Substitutions in a minibinder against an actinomycete PH domain-containing protein

A leucine on a loop of the target, a PH domain-containing protein from Actinomycetes, lay among side chains from all four helices of the starting 87-residue minibinder. All structures and outcomes described here were computed rather than measured, and real binding may differ.

Target sequence: MSTTDPEYVFEQVQIGKGLRPLAQHGFIVVDRGTLTLLDSERQPIDSGPVSQVVAKKIRFTGGKSVSLTVNGTKYNAAPGWGARGVFVLPGDSAHVKSAAEALLHLVAAGGGQSG

Starting binder sequence: LKLVDVSGMSPEERYRYMRTLAEDYREVTERAEARGIDTDADLEAGLDLAAPGEPARDMAIIVRQFVQLFPKVDPEAAFLFLRAQAQ

Co-folded model of the target and the binder:
């Protein structure tokens, strides 16, 4: 029996390291067991086996962001937030929160730790 | 960092002051990095009053000031917005 893992791409990801911004419109790619963080210009930030990734919700953002440990380095990512740009009014953040939950699920499905 | 009374500000004044909050965010980040403080742990712990270090406390003040300027904004979204502006 053969199982092919689909390529999955999260777009418009705000990616940071601690408080430092790394990307406003970045990407997270999960493909063939590898998770890759890309900046807004599609340049690699980091990449590693999804089975060794640790992911958890970040309380600071009410679950809009996910902490991702990749190759021992912690990043934080808010998938889909980049599509909001400079929007300051209450937005519909439910889709960002749903994307964060999907990312947690994909890490767990790939053998990583998800919390 | 200190809270500023924003009552009476026009929309234009509020927008200009919001940009100074983005500058404050950058300064907090730079100060934490210069001191080697692990701000990832602060983010995981949250913005609550359990301010375990100076950067999280300063950031909570900045976010609170932002919400006073724009009361309809979700405080957690304010953090993400300010970080984008501080670039």

That leucine, Leu19, shared the target site with the aromatic Phe60 and Trp81 and the basic Arg20, Lys64 and Lys74. Each trial made substitutions in the working design, the best binder up to that point.

Trial 1 changed loop glycine 46 to leucine and helix 4 arginine 83 to isoleucine. Gly46 had grazed target Phe60, while Arg83 had hydrogen-bonded to target Gln14, Asn76 and the Gly18 backbone. The pair was predicted to impair binding. The variant could not be placed reliably, possibly because isoleucine cannot supply those hydrogen bonds.

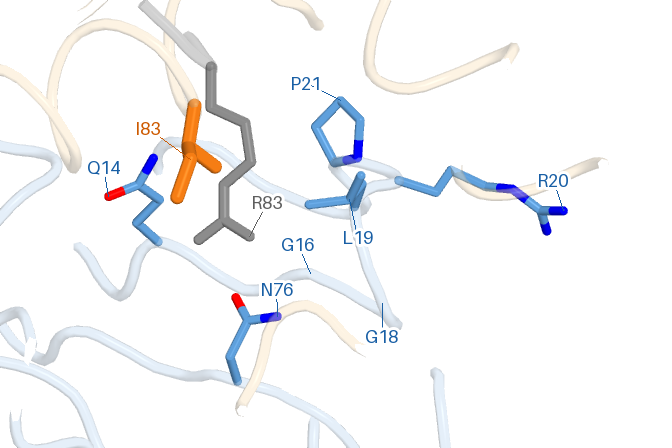
Arginine 83 (gray) to isoleucine (orange), with target residues including Gln14, Gly18 and Asn76 in blue. These views use one predicted model apiece and draw its polar contacts as dashes; the text counts only contacts that most of the models share.

Trial 2 changed helix 2 aspartate 42 to methionine and loop aspartate 74 to glutamate. Asp42 had lacked a consistent partner, and Asp74 had formed a salt bridge with target Lys64. The variant was modelled as a stronger binder and became the working design. Glu74 kept the bridge and Met42 lay against target Leu19, suggesting a benefit from covering that leucine, although neither substitution was tested alone.

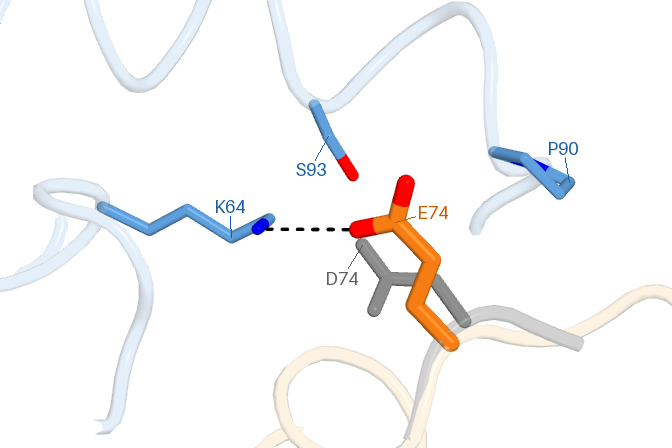
Aspartate 74 to glutamate, with target Lys64, Pro90 and Ser93.

Trial 3 combined glutamate 33 to glutamine, in helix 1, with glycine 46 to leucine. Glu33 had formed a salt bridge with target Arg20, and Gly46 lay at the edge of target Phe60. Predicted affinity was far lower than that of the working design. No dependable complex emerged, though the lost charge or a crowded loop could have been responsible.

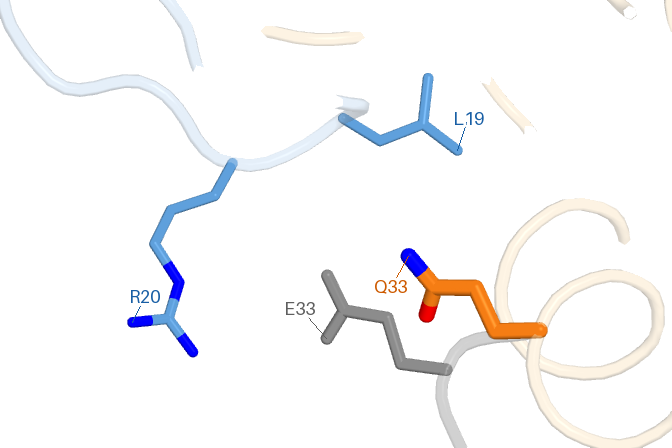
Glutamate 33 to glutamine, with target Leu19 and Arg20.

Trial 4 changed helix 2 glutamate 44 to tryptophan and arginine 83 to glutamine. Glu44 had paired with target Lys56 and Lys74 and hydrogen-bonded to Ser67, while Arg83 had linked target Gln14, Gly18 and Asn76. The substitutions were expected to impair binding severely. The binder's placement was uncertain, perhaps because glutamine is too short to reproduce arginine's network.

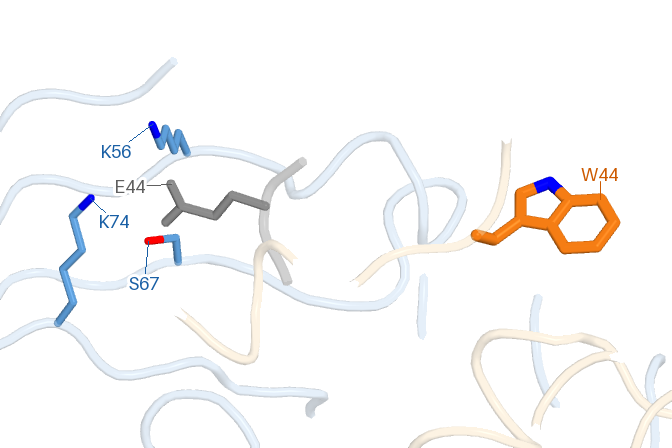
Glutamate 44 to tryptophan, overlaid on the earlier pose, with target Lys56, Ser67 and Lys74.

Trial 5 changed glutamate 44 to tyrosine and, in helix 4, glutamate 76 to glycine and alanine 77 to aspartate. On the target, Glu44 had engaged Lys56, Ser67 and Lys74, Glu76 had touched Phe60, Thr61 and Lys64, and Ala77 had met Trp81. The variant was computed to be a far stronger binder and became the working design. Tyr44 rested on target Ile58 and kept the Ser67 bond, Gly76 made little contact, and Asp77 added a salt bridge to target Lys64. That bridge plausibly helped, but its share could not be separated.

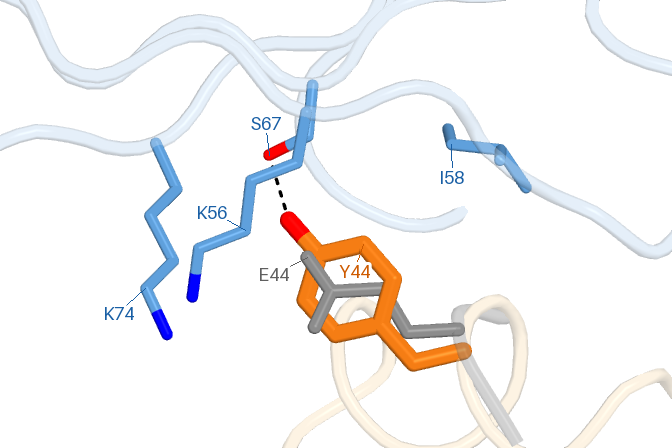
Glutamate 44 to tyrosine, with target Lys56, Ile58, Ser67 and Lys74.

Trial 6 changed glutamate 33 to glutamine and helix 4 proline 75 to threonine, replacing partners of target Arg20 and Phe60, respectively. Modelled affinity fell sharply. Both new side chains only brushed those residues, so the lost salt bridge was a likely cost, as was looser packing around Phe60.

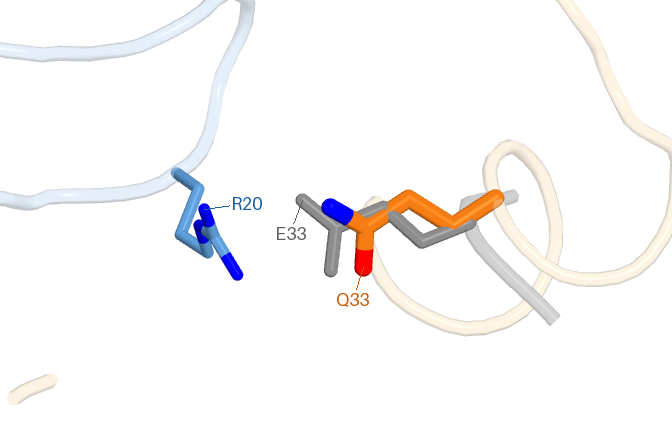
Glutamate 33 to glutamine, beside target Arg20.

Trial 7 changed aspartate 40 to lysine, phenylalanine 66 to lysine and leucine 80 to isoleucine, in helices 2, 3 and 4. On the target, Asp40 had touched Lys74 and bonded to the Gly18 backbone, Phe66 had met Val88, and Leu80 had covered Ala78 and Trp81. The set was predicted to impair binding greatly. It gave no reliable pose, and the added lysines may have been repelled by this basic site.

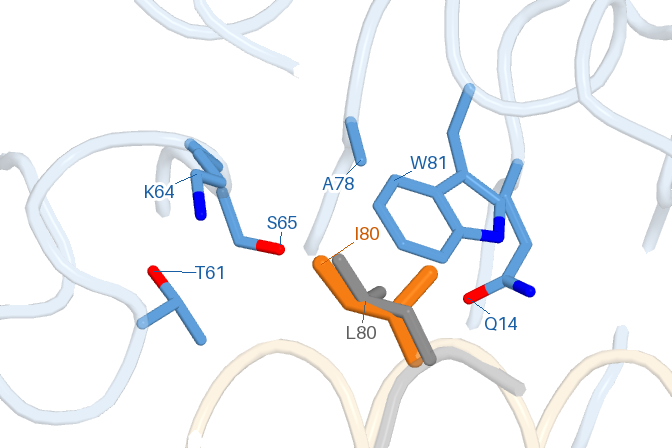
Leucine 80 to isoleucine, overlaid on the earlier pose, with target Gln14, Ala78 and Trp81.

Trial 8 changed helix 2 threonine 39 to alanine and arginine 83 to lysine. Both had hydrogen-bonded to the target backbone, at Leu19 and Gly18, respectively. The variant was modelled as a much weaker binder. Ala39 lost its bond, while Lys83 held target Gly18 and Asn76 but no longer bonded to Gln14, suggesting that packing and charge alone could not replace these polar contacts.

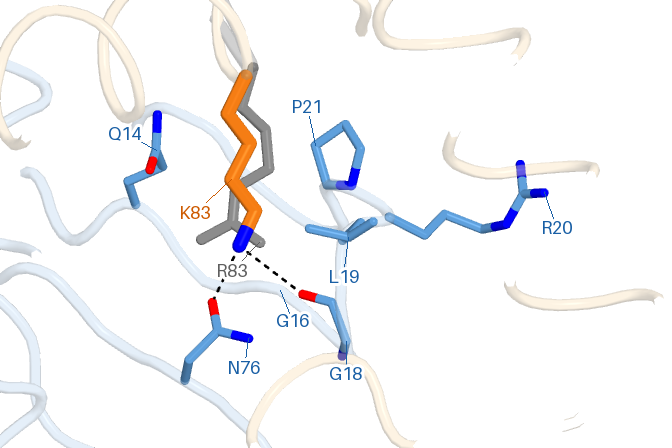
Arginine 83 to lysine, with target Gln14, Gly18, Pro21 and Asn76.

Trial 9 changed glutamate 33 to aspartate and helix 4 glutamine 85 to arginine. Glu33 had paired with target Arg20, and Gln85 had bonded to the backbone of target Val86. Computed affinity was far lower. The binder shifted, and neither new residue held a lasting contact. Aspartate preserved the charge but was probably too short to reach Arg20.

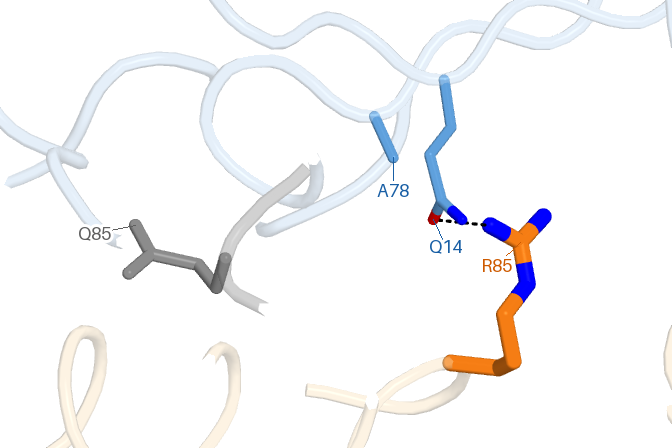
Glutamine 85 to arginine, with the old binder overlaid on the new pose near target Gln14 and Ala78.

Trial 10 changed phenylalanine 79 to serine and alanine 84 to isoleucine, both in helix 4. Phe79 had rested on target Leu19 and Phe60, while Ala84 had skimmed target Gln14, Gln24 and Val86. The pair was expected to impair binding severely. The pose moved, with Ile84 meeting target Gln24 and Ser79 disengaged. Losing the aromatic ring likely left a hydrophobic gap.

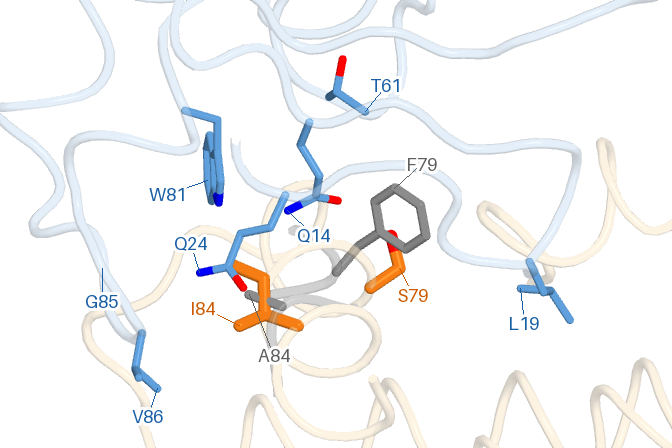
Alanine 84 to isoleucine and phenylalanine 79 to serine, with target Gln14, Leu19, Gln24 and Val86.

Trial 11 changed aspartate 40 to histidine and leucine 80 to isoleucine. Asp40 had contacted target Gly18 and Lys74, and Leu80 target Gln14, Ala78 and Trp81. The variant was predicted to be a far weaker binder. His40 lost the hydrogen bond to Gly18, and Ile80 no longer reached Ala78, perhaps because isoleucine branches closer to the backbone. Either loss could have mattered.

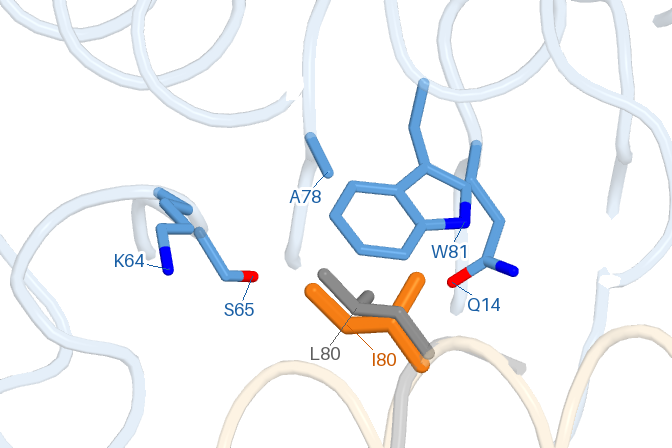
Leucine 80 to isoleucine, with target Gln14, Ala78 and Trp81.

Trial 12 changed tyrosine 44 to glutamate and helix 3 methionine 59 to phenylalanine. Tyr44 had contacted target Ile58 and Ser67, and Met59 target Leu19. Modelled affinity was higher, and this variant became the working design. Glu44 regained its salt bridge with target Lys74, while Phe59 spanned target Leu19 and Phe60, plausibly filling the space between them. Tyr44 was apparently not essential to the earlier gain.

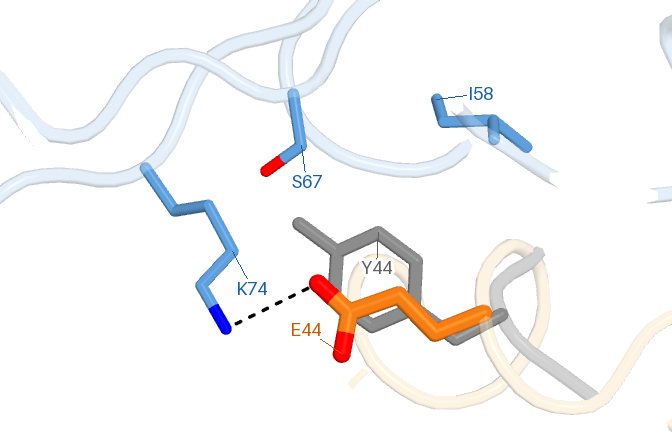
Tyrosine 44 to glutamate, with target Ile58, Ser67 and Lys74.

Trial 13 changed methionine 42 to isoleucine and glycine 46 to isoleucine. Met42 had covered target Leu19, and Gly46 had scarcely reached target Phe60. The substitutions were predicted to impair binding. Ile42 still met Leu19 and Ile46 now pressed against Phe60, so these contacts did not explain the result, although binder Asp40 lost a salt bridge to target Lys17.

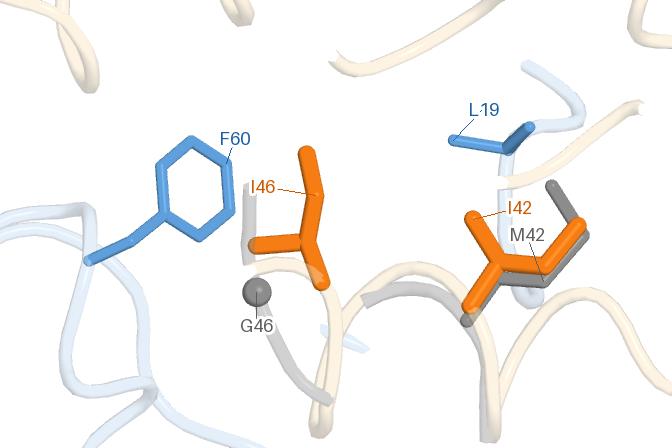
Methionine 42 to isoleucine and glycine 46 to isoleucine, with target Leu19 and Phe60.

Trial 14 changed glutamate 44 to glutamine and aspartate 77 to tyrosine. The acids had paired with target Lys74 and Lys64, respectively, and Asp77 had also hydrogen-bonded to target Trp81 and Ser93. The variant was computed to be a weaker binder. Gln44 made only faint contact, while Tyr77 reached target Trp81, Phe87 and Val88, which apparently did not compensate for the lost salt bridges.

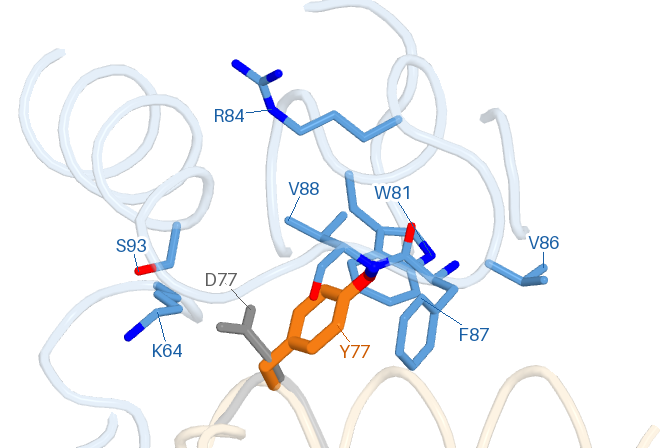
Aspartate 77 to tyrosine, with target Lys64, Trp81, Phe87 and Val88.

Trial 15 changed helix 1 tyrosine 25 to phenylalanine, aspartate 40 to serine and phenylalanine 59 to glutamine. On the target, Tyr25 had bonded to the Leu19 backbone, Asp40 had paired with Lys17, and Phe59 had spanned Leu19 and Phe60. Predicted affinity was much lower. Phe25 lacked the hydrogen bond, Ser40 kept a bond to target Gly18 but lost the salt bridge, and Gln59 touched only Leu19. Together these losses probably loosened the hold on the target loop.

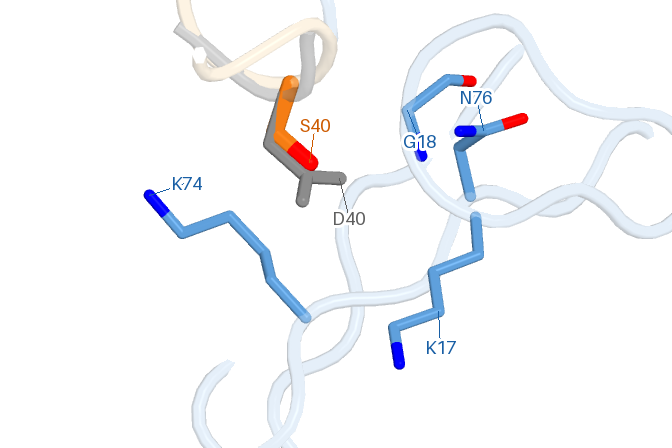
Aspartate 40 to serine, with target Lys17, Gly18 and Lys74.

Trial 16 changed glutamate 44 to glycine, phenylalanine 59 to valine and aspartate 77 to leucine. The acids had engaged target Lys74 and Lys64, and the ring target Leu19 and Phe60. The set was expected to impair binding greatly. Both salt bridges disappeared, though Leu77 still touched Lys64, and Val59 fell short of Phe60, suggesting costs in both charge pairing and packing.

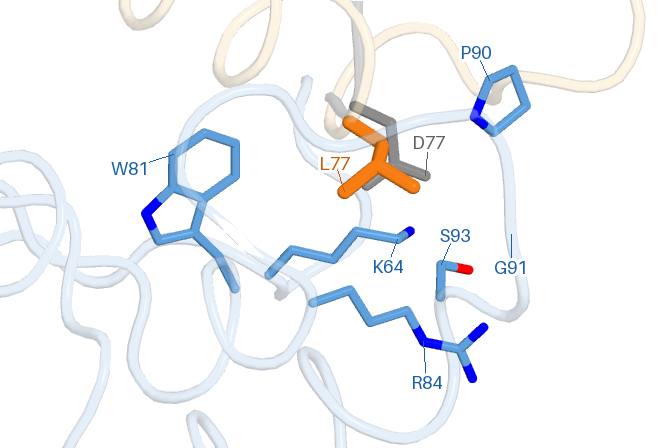
Aspartate 77 to leucine, with target Lys64, Trp81 and Ser93.

Trial 17 changed loop leucine 47 to alanine and aspartate 77 to glutamate, replacing partners of target Phe60 and Lys64, respectively. The variant was modelled as a roughly equal binder, and the working design was retained. Ala47 only grazed Phe60, while Glu77 formed its salt bridge with target Arg84 instead and kept the Ser93 bond. New contacts, such as binder Tyr15 with target Val88, may have offset the losses.

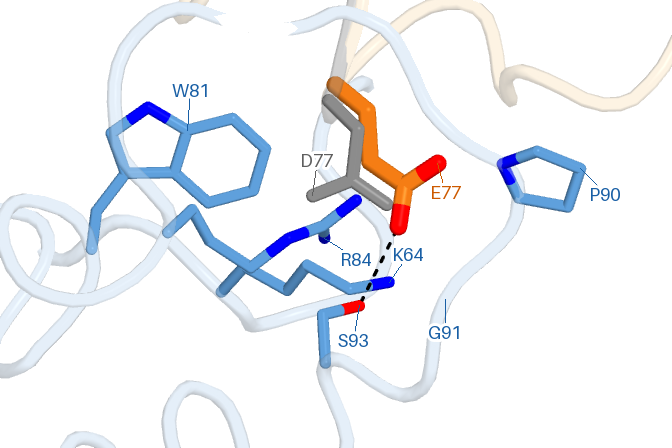
Aspartate 77 to glutamate, with target Lys64, Trp81, Arg84 and Ser93.

Trial 18 changed phenylalanine 79 to tyrosine and leucine 80 to isoleucine. Phe79 had lain against target Phe60, and Leu80 against target Gln14, Ala78 and Trp81. Computed affinity was lower. Tyr79 added a hydrogen bond to target Asn76, but Ile80 again lost Ala78, a plausible cost given that every variant containing Ile80 fared worse.

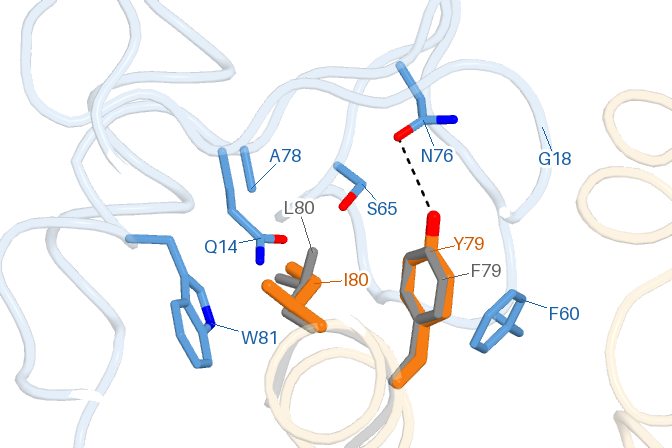
Leucine 80 to isoleucine and phenylalanine 79 to tyrosine, with target Phe60, Asn76, Ala78 and Trp81.

The best design overall came from trial 12 and was predicted to bind far better than the start, with a confidently modelled interface. It differed from the start by carrying Met42, Phe59, Glu74, Gly76 and Asp77.

Final binder sequence: LKLVDVSGMSPEERYRYMRTLAEDYREVTERAEARGIDTDAMLEAGLDLAAPGEPARDFAIIVRQFVQLFPKVEPGDAFLFLRAQAQ

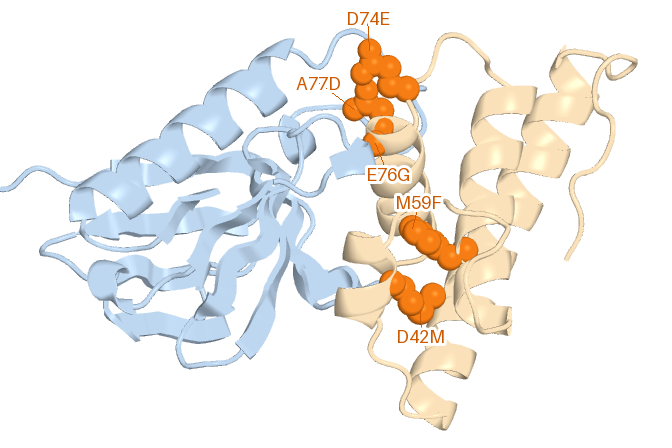
The final complex, with the target pale blue, the binder pale orange and side chains differing from the start as orange spheres.

Because substitutions always came in groups, preferences at single positions remained inferences. The predictions favored enclosing target Leu19 and Phe60 with large hydrophobic side chains, supplied by binder Met42, Leu43, Phe59 and Phe79, and placing binder Leu80 against target Ala78 and Trp81. They also favored hydrogen bonds to the target's Gly18 and Leu19 backbone from binder Tyr25, Thr39, Asp40 and Arg83, with the arginine also reaching target Gln14 and Asn76. Around this core, acidic binder residues suited the basic target: Glu33 beside Arg20, Asp40 with Lys17, Glu44 with Lys74, and Glu74 and Asp77 with Lys64.

On the binder, position 44 also accommodated tyrosine, and position 77 glutamate. The predictions disfavored variants that replaced Arg83 or Asp40, shortened or neutralized Glu33, removed the acid at 77, or stripped the ring from 59 or 79, as well as those with a bulky residue at 46 or isoleucine at 80.